An arginine on a loop just beyond a β-strand marks this site on the target, a META domain-containing protein from Flavobacterium sp. A methionine and a phenylalanine follow it, placing hydrophobic surface beside a positive charge. All structures and binding outcomes described here were computed, and none was measured.

Target sequence: MKKIIKYLAFFTLLLSIINCKPKTSQQNPETNQNNLKRVWMLVEFQNFKKEDLVKNKAQMNLTDLKNPKANMGCNQISFQIELEQNKIKFMNLRSTRMFCENAMELENAFSKSLEQFNSYLLEGQKLILKNEKNEKIVFVAQDWD

Starting minibinder sequence: DEYSYYPYYIYDKNSDDFSEFYPKKPISKKQYYKSLLYYYKNPDNEKEKEFYYKLIQKFLKSQ

The two are predicted to dock like this:
């Protein structure tokens, strides 16, 4: 009887230690907004070659969510975003109207498609945008080690 | 080719109007004309197409 009670007390102590596991991470809008506030380098978009995306330094700057912008190698593209949970809405795209021979195709494709993307996923150092057709745009954080 | 601070133009959907802006570096006359042709061929709407058509006509008359 006494030896069994000692083993039960020992197992009860072990269960208490196991129950002190890290608290469940809870997603909130402010944490998602902070994780979005980076410069995002474009690495996958339609059939464009990654080396062309890199050469153009194609990027989306979300460091200020009140003044989001993008550059595909020539013009500055400015827009507004609205965020709700995993949903994102791009609105009111404006751009400068310069001509740069090596950037127009990429810039035009990006500008014409961006408003169709309605969800985002933060996955480590990646930002993934998706549309209703499950097509994706993939970025990596500029400050990724 | 002749380099100058040739303008580019921004359409404001809210005002339904175009404003002139200047690049930080001068561009060639050839580059300016290429920009007019590009946005004439690739307009966002019919108003932008007409705007660039008029710019092209003005440019050609000034040559």
């Amino acid at each position: 009887m006494k030896k069994i009670i000692k083993y039960l007390a020992f197992f009860t102590l072990l269960l208490s230690i196991i129950n002190c596991k890290p608290k469940t991470s809870q997603q909130n809008p402010e944490t998602n907004q902070n994780n979005l506030k980076r410069v995002w380098m474009l690495v996958e978009f339609q059939n464009f070659k990654k080396e062309d995306l890199v050469k153009n330094k194609a990027q989306m700057n979300l460091t200020d969510l009140k003044n989001p912008k993008a550059n595909m190698g020539c013009n500055q593209i400015s827009f507004q975003i609205e965020l709700e949970q995993n949903k994102i809405k791009f609105m009111n795209l404006r751009s400068t109207r310069m001509f740069c021979e090596n950037a127009m195709e990429l810039e035009n494709a990006f500008s014409k498609s961006l408003e169709q993307f309605n969800s985002y996923l933060l996955e480590g150092q990646k930002l993934i945008l998706k549309n209703e057709k499950n097509e994706k745009i993939v970025f990596v954080a500029q400050d990724w080690d | 080719d002749e380099y100058s601070y040739y303008p580019y133009y921004i359409y404001d959907k809210n005002s339904d109007d175009f404003s002139e802006f200047y690049p930080k570096k001068p561009i060639s006359k050839k580059q300016y004309y290429k920009s007019l042709l590009y946005y004439y061929k690739n307009p966002d709407n019919e108003k932008e197409k007409e705007f660039y058509y008029k710019l092209i006509q003005k440019f050609l008359k000034s040559q």

In the starting complex, that arginine, target Arg97, formed salt bridges with binder Asp44 and Glu48. The binder's first strand lay along target Arg94 to Met98, while its first helix set Tyr38 against target Phe99 and Met104, and Tyr39 against Arg97 and Met98. All mutations were made in the 63-residue binder; residues numbered 75 or higher belong to the target.

## Design 1: positions 23, 44 and 52

The thing to know about mutating proline 23 to isoleucine, aspartate 44 to lysine and tyrosine 52 to glutamine is that it left the predicted interaction about the same. Loop residue 44 lost its salt bridge to target Arg97, while binder Tyr9 gained packing against that arginine. Gains may have offset losses, and the starting design was retained.

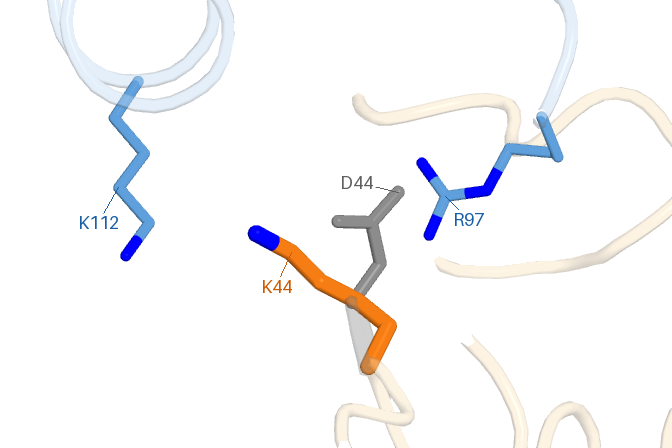
Aspartate 44 to lysine, with the old side chain in gray, the new one in orange, and target Arg97 and Lys112 in blue. These views use one predicted model apiece and draw its polar contacts as dashes; the text follows the consensus of the predictions, so the two can differ.

## Design 2: position 10

With isoleucine 10 changed to leucine, the modelled complex stayed about as stable as before. This strand residue had rested on target Thr96 and now also reached Arg94 and Ser95. The wider contact brought no evident advantage, and the mutation was not kept.

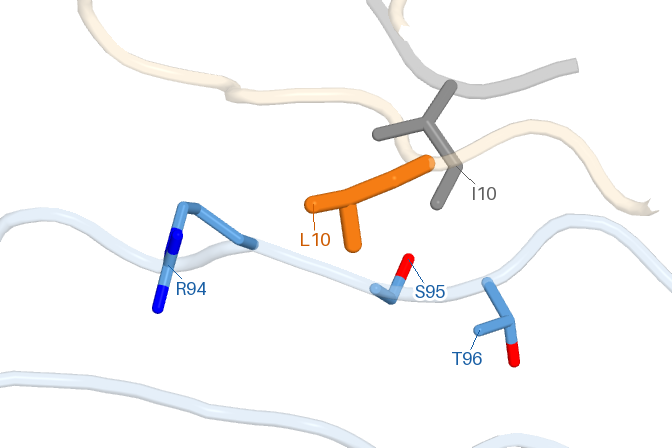
Isoleucine 10 to leucine beside target Arg94, Ser95 and Thr96.

## Design 3: positions 8, 38 and 39

Mutating tyrosine 8 to arginine, tyrosine 38 to glutamine and tyrosine 39 to serine was expected to weaken binding greatly. The rings had covered target Arg97, Met98, Phe99 and Met104, and without them the binder could not be placed reliably. Polar replacements probably suited this largely hydrophobic patch poorly, although their effects could not be separated.

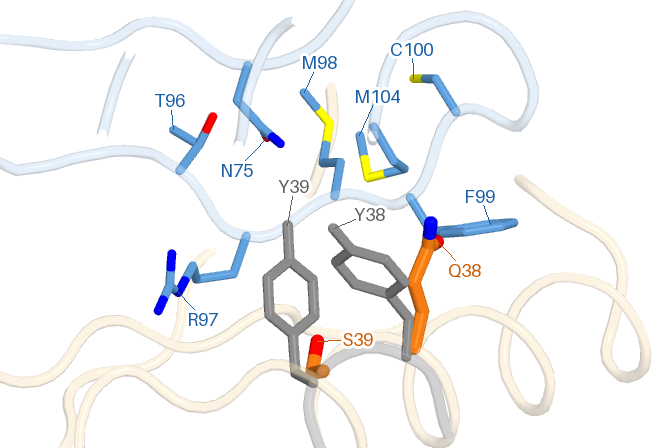
Tyrosine 39 to serine and tyrosine 38 to glutamine, laid onto the earlier pose near target Asn75, Arg97, Met98, Phe99 and Met104.

## Design 4: position 38

The main point about tyrosine 38 to leucine is that it sharply weakened the predicted interaction. The tyrosine had extended from the first helix onto target Phe99 and Met104, whereas the variant had no dependable binding geometry. Since leucine is also hydrophobic, the site appeared to need more, perhaps the reach or flat face of the ring.

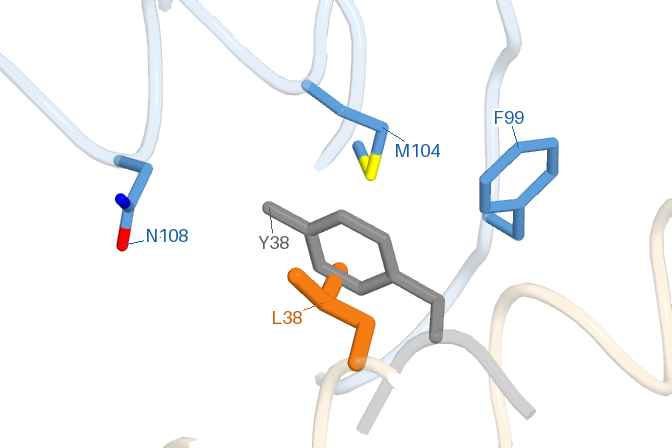
Tyrosine 38 to leucine with target Phe99, Met104 and Asn108.

## Design 5: position 14

Owing to the mutation of asparagine 14 to lysine, the modelled complex strengthened. The asparagine, in a binder loop, had made no lasting contact, but the lysine lay against target Asn92, plausibly because of its greater length. This became the best design so far.

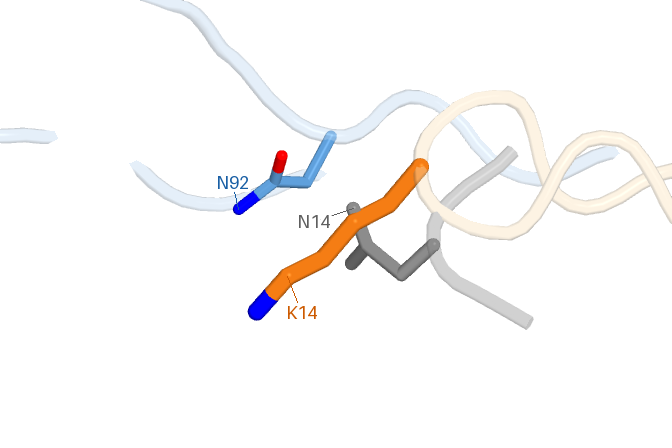
Asparagine 14 to lysine near target Asn92, with the old binder laid onto the new pose.

## Design 6: positions 10, 38 and 39

Changing isoleucine 10 to alanine, tyrosine 38 to histidine and tyrosine 39 to aspartate was expected to weaken binding severely relative to design 5. No trustworthy pose emerged. Binder Ile10 had covered target Arg94 and Thr96, Tyr38 had covered Phe99 and Met104, and Tyr39 had hydrogen-bonded to Asn75 and the Met98 backbone. Shrinking all three probably undermined both strand and helix contacts.

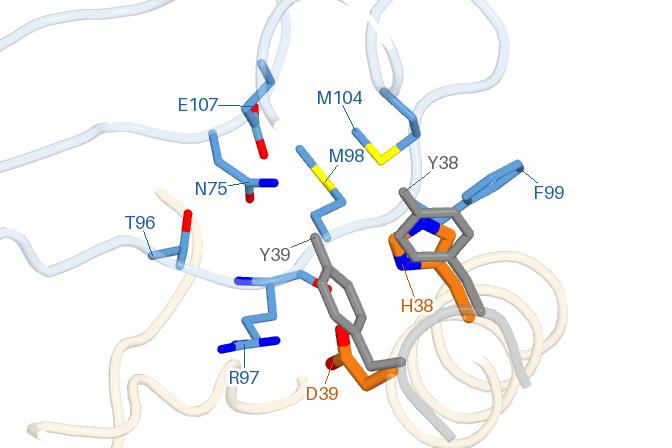
Tyrosine 39 to aspartate and tyrosine 38 to histidine near target Asn75, Arg97, Met98, Phe99 and Met104.

## Design 7: positions 21 and 35

The finding for phenylalanine 21 to isoleucine with serine 35 to asparagine was a weaker predicted interaction. On the first helix, Asn35 replaced glancing contacts with packing on target Met98 and a hydrogen bond to the Phe99 backbone. However, residue 21 on the second strand nearly lost target Thr96, and binder Tyr11 lost its backbone bond to Ser95. The strand losses may have outweighed the helix gain.

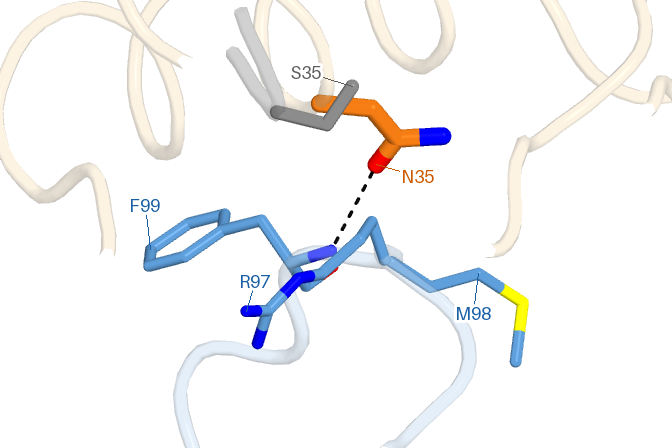
Serine 35 to asparagine beside target Arg97, Met98 and Phe99.

## Design 8: positions 8 and 10

Owing to tyrosine 8 to phenylalanine and isoleucine 10 to leucine, the computed complex weakened. Binder residue 8 still met target Met98, while residue 10 traded Thr96 for Ser95. Backbone hydrogen bonds from binder Tyr11 and Lys13 to target Ser95 and Leu93 disappeared, suggesting looser strand pairing. Design 5 remained the best design so far.

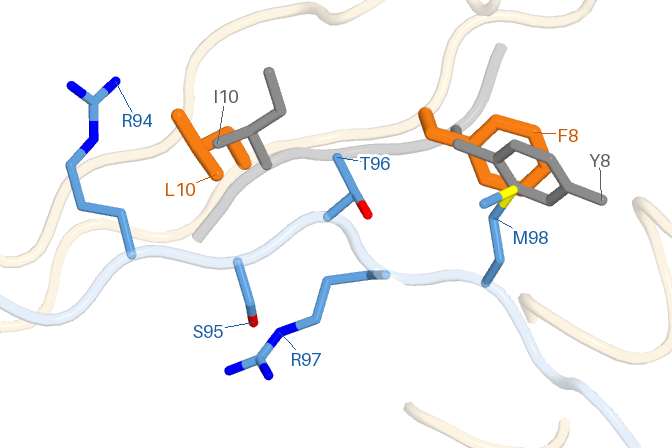
Isoleucine 10 to leucine and tyrosine 8 to phenylalanine along target Arg94 to Met98.

## Design 9: positions 10, 35 and 52

Together, isoleucine 10 to leucine, serine 35 to asparagine and tyrosine 52 to phenylalanine were expected to improve binding greatly. Leu10 added target Ser95 to the contacts with Arg94 and Thr96. Asn35, longer than serine, lay against target Met98 and hydrogen-bonded to the Phe99 backbone. On the second helix, Phe52 settled against target Arg97, which the tyrosine had only grazed; aromatic faces generally pair well with arginine.

All three were carried forward. Leu10 and Asn35 had each appeared earlier without an improvement, but Phe52 was never tested alone, so the credit belonged to the combination.

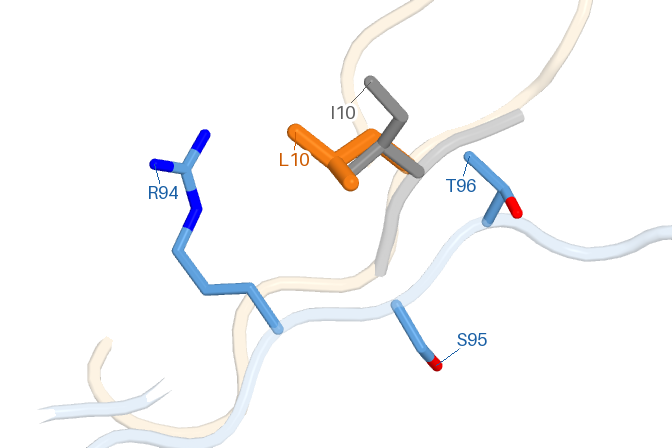
Isoleucine 10 to leucine against target Arg94, Ser95 and Thr96.

## Design 10: positions 9, 39 and 52

The thing to know about tyrosine 9 to asparagine, tyrosine 39 to phenylalanine and phenylalanine 52 to isoleucine is that they left the predicted interaction far weaker than in design 9. The binder shifted, with residue 9 losing its backbone bond to target Arg97 and residue 52 its packing there. Phe39 still covered target Arg97 and Met98 but, lacking a hydroxyl, no longer bonded to Asn75 or the Met98 backbone. Any of these losses could have contributed.

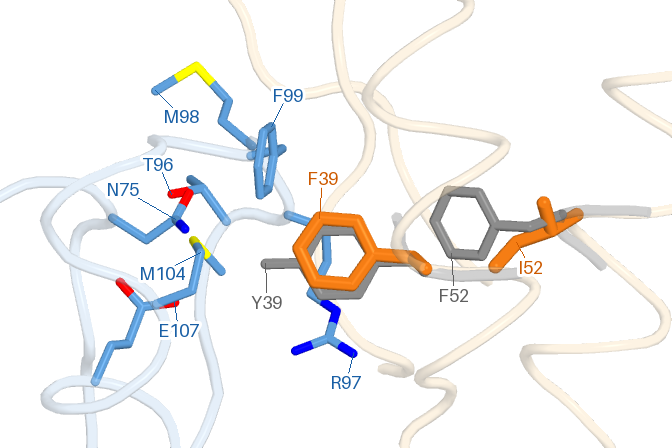
Tyrosine 39 to phenylalanine and phenylalanine 52 to isoleucine near target Asn75, Arg97, Met98 and Met104.

## Design 11: positions 16 and 27

Owing to aspartate 16 to glycine and isoleucine 27 to tyrosine, the modelled complex strengthened. Neither position, in the second strand and a loop respectively, held a stable target contact before or after. Binder Lys13 gained packing on target Leu93 and a hydrogen bond to the Ser111 backbone, while binder Lys14, Lys34 and Asp44 lost interactions with Asn92, Phe99 and Arg97. The benefit was presumably indirect, perhaps through glycine letting the nearby loop adjust. This became the best design so far.

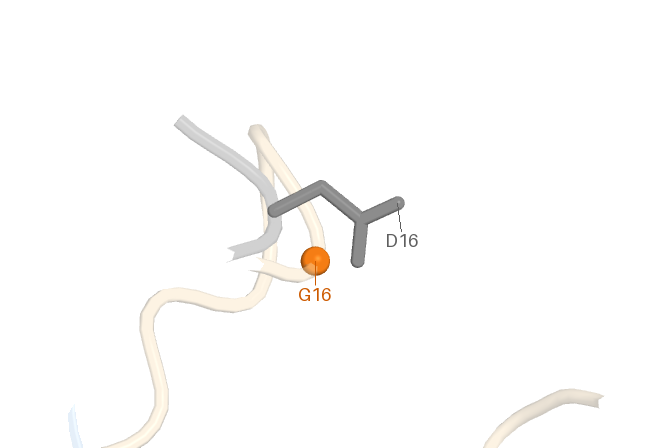
Aspartate 16 to glycine, with no target residue close enough to be drawn.

## Design 12: positions 8 and 19

Mutating tyrosine 8 to alanine and serine 19 to threonine was expected to leave binding essentially as it was. Alanine gave up the contact with target Met98, and Thr19 on the second strand merely brushed Arg94. The ring at position 8 seemed dispensable, possibly because binder Asn35 and Tyr39 also covered Met98. Neither mutation was kept.

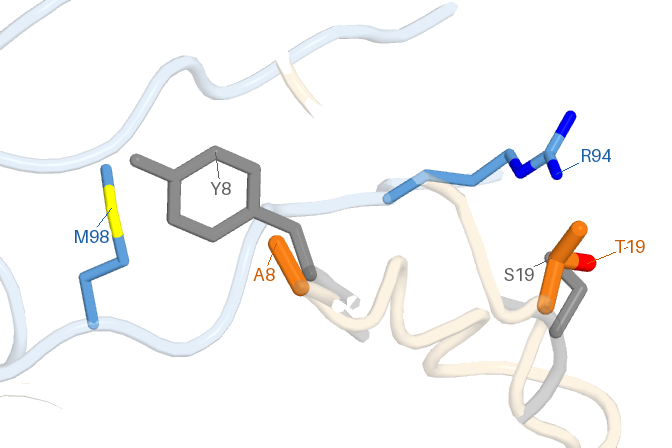
Tyrosine 8 to alanine and serine 19 to threonine with target Arg94 and Met98.

## Design 13: position 25

The main point about lysine 25 to valine is that it greatly weakened the predicted interaction. Neither side chain engaged the target from this loop. Binder Phe21 lost its packing on target Thr96, but Asn35 gained contact with Phe99 and Asp44 regained its salt bridge to Arg97. These contacts did not explain so large a decline.

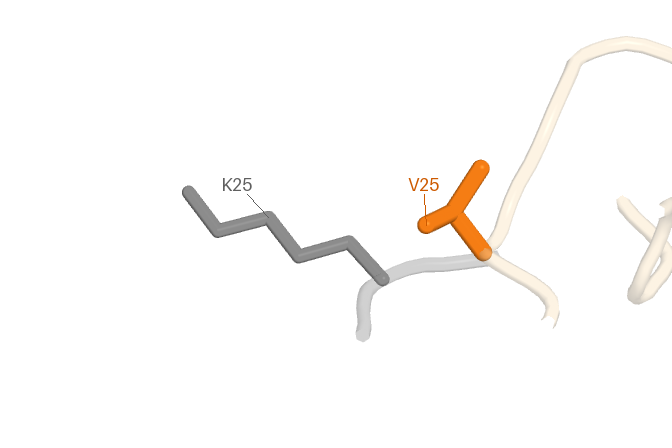
Lysine 25 to valine, with no target residue near enough to show.

## Design 14: positions 8 and 22

After tyrosine 8 to glycine and tyrosine 22 to glutamate, the computed complex held together much as before. Binder residue 8 again released target Met98, while loop residue 22 had no persistent contact in either form. This supported a minor role for the Tyr8 side chain, and design 11 was retained.

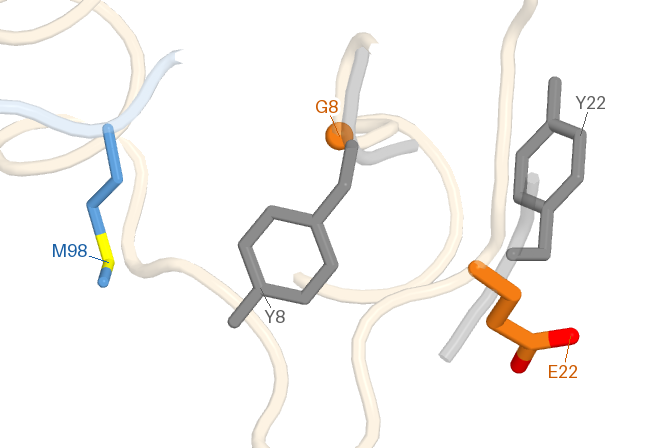
Tyrosine 8 to glycine and tyrosine 22 to glutamate with target Met98.

## Design 15: positions 3 and 21

Changing tyrosine 3 to glutamate and phenylalanine 21 to isoleucine was expected to make little difference to binding. Loop residue 3 stayed unengaged, and Ile21 only skimmed target Thr96, where the ring had packed. That contact appeared nonessential in this background. The pair was not carried forward.

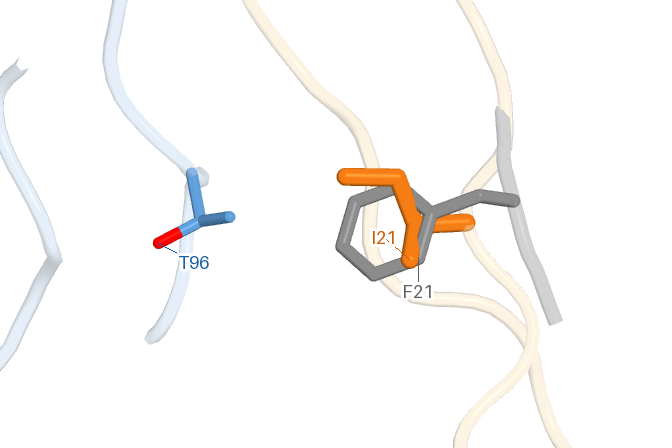
Phenylalanine 21 to isoleucine beside target Thr96.

## Design 16: positions 28 and 57

The finding for serine 28 to threonine with glutamine 57 to glutamate was a weaker predicted interaction. These binder positions, in a loop and the second helix, had no regular target contact in either design, so the interface offered no explanation.

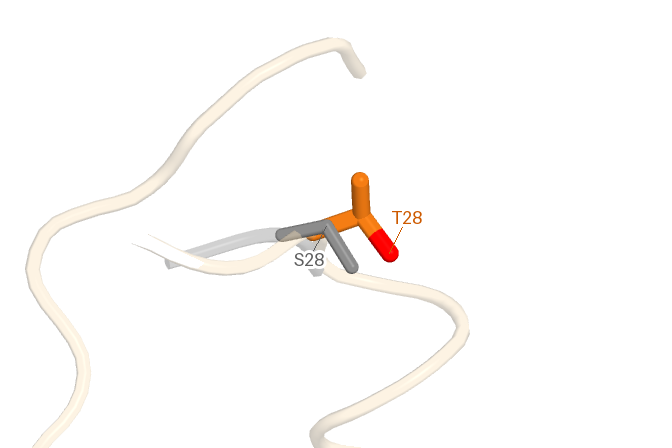
Serine 28 to threonine, with no target residue within drawing range.

## Design 17: positions 9, 10 and 44

Owing to tyrosine 9 to lysine, leucine 10 to methionine and aspartate 44 to glutamate, the modelled complex weakened greatly. Yet Lys9 kept the backbone bond to target Arg97, Met10 added contact with Thr96, and residue 44 still grazed Arg97. The contacts did not account for the result, although a lysine near the target's arginines may have been electrostatically unfavorable.

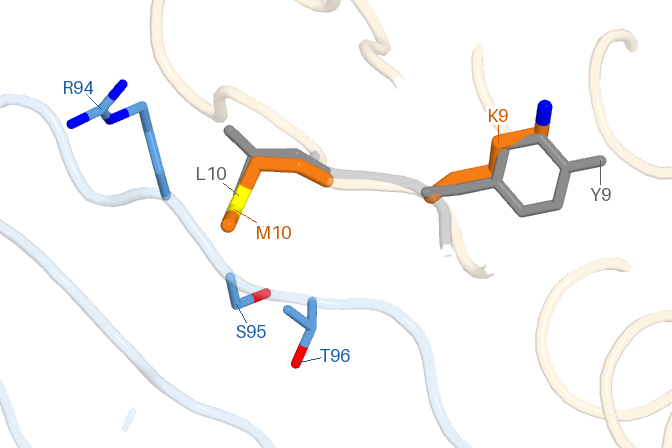
Leucine 10 to methionine and tyrosine 9 to lysine with target Arg94, Ser95 and Thr96.

## Design 18: position 45

Mutating asparagine 45 to serine was expected to leave binding about the same. One small polar loop residue replaced another, and neither made sustained contact with the target. The mutation was not kept.

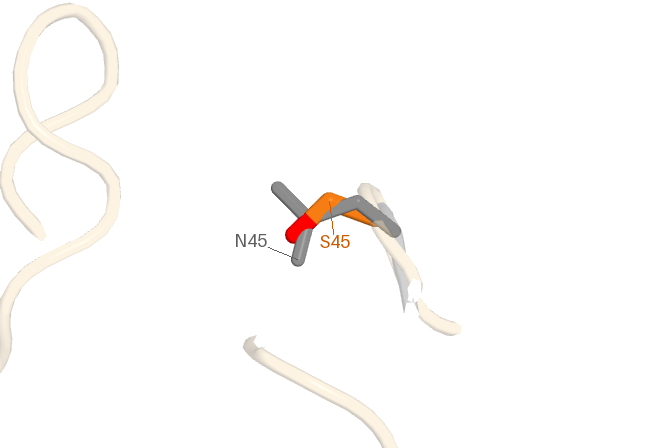
Asparagine 45 to serine, with no target residue close enough to appear.

## What the predictions favored

Design 11 was the best overall, with far better predicted binding than the start. It carried Leu10, Lys14, Gly16, Tyr27, Asn35 and Phe52.

Final sequence: DEYSYYPYYLYDKKSGDFSEFYPKKPYSKKQYYKNLLYYYKNPDNEKEKEFFYKLIQKFLKSQ

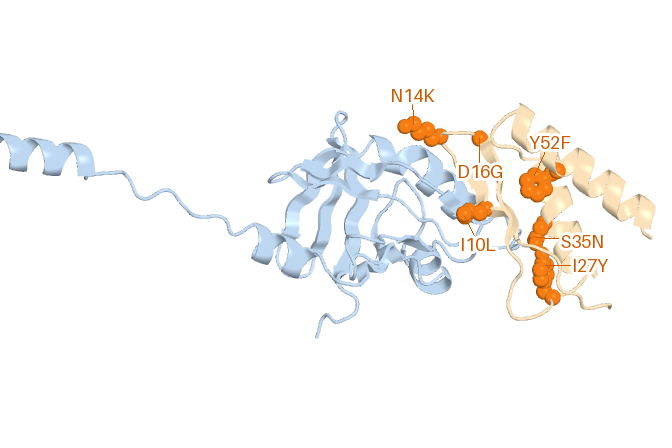
The whole final complex, with the target in pale blue, the binder in pale orange and side chains that differ from the start as orange spheres.

The predictions favored a binder strand paired with the target backbone, joining binder Tyr9, Tyr11 and Lys13 to target Arg97, Ser95 and Leu93. This strand carried a branched hydrophobic residue at position 10 and complementary charges, with Asp12 facing target Arg94 and Lys13 facing Glu115. Target Arg97 was met by binder Glu48 and the rings of Tyr11, Tyr39 and Phe52.

On the first helix, the clearest preference was for tyrosine at position 38, covering target Phe99 and Met104 and hydrogen-bonding to Asn108. Tyr39 supplied both a ring and a hydroxyl; every design replacing it fared far worse, though always alongside other mutations. The amides of binder Gln31 and Asn35 suited the backbone of target Phe99.

The predictions argued against smaller side chains at positions 38 and 39, disrupted strand pairing and, less certainly, replacement of Tyr9. They tolerated small residues at position 8 and loss of the Asp44 salt bridge. Positions outside the interface were not automatically free to change, as valine at position 25 showed.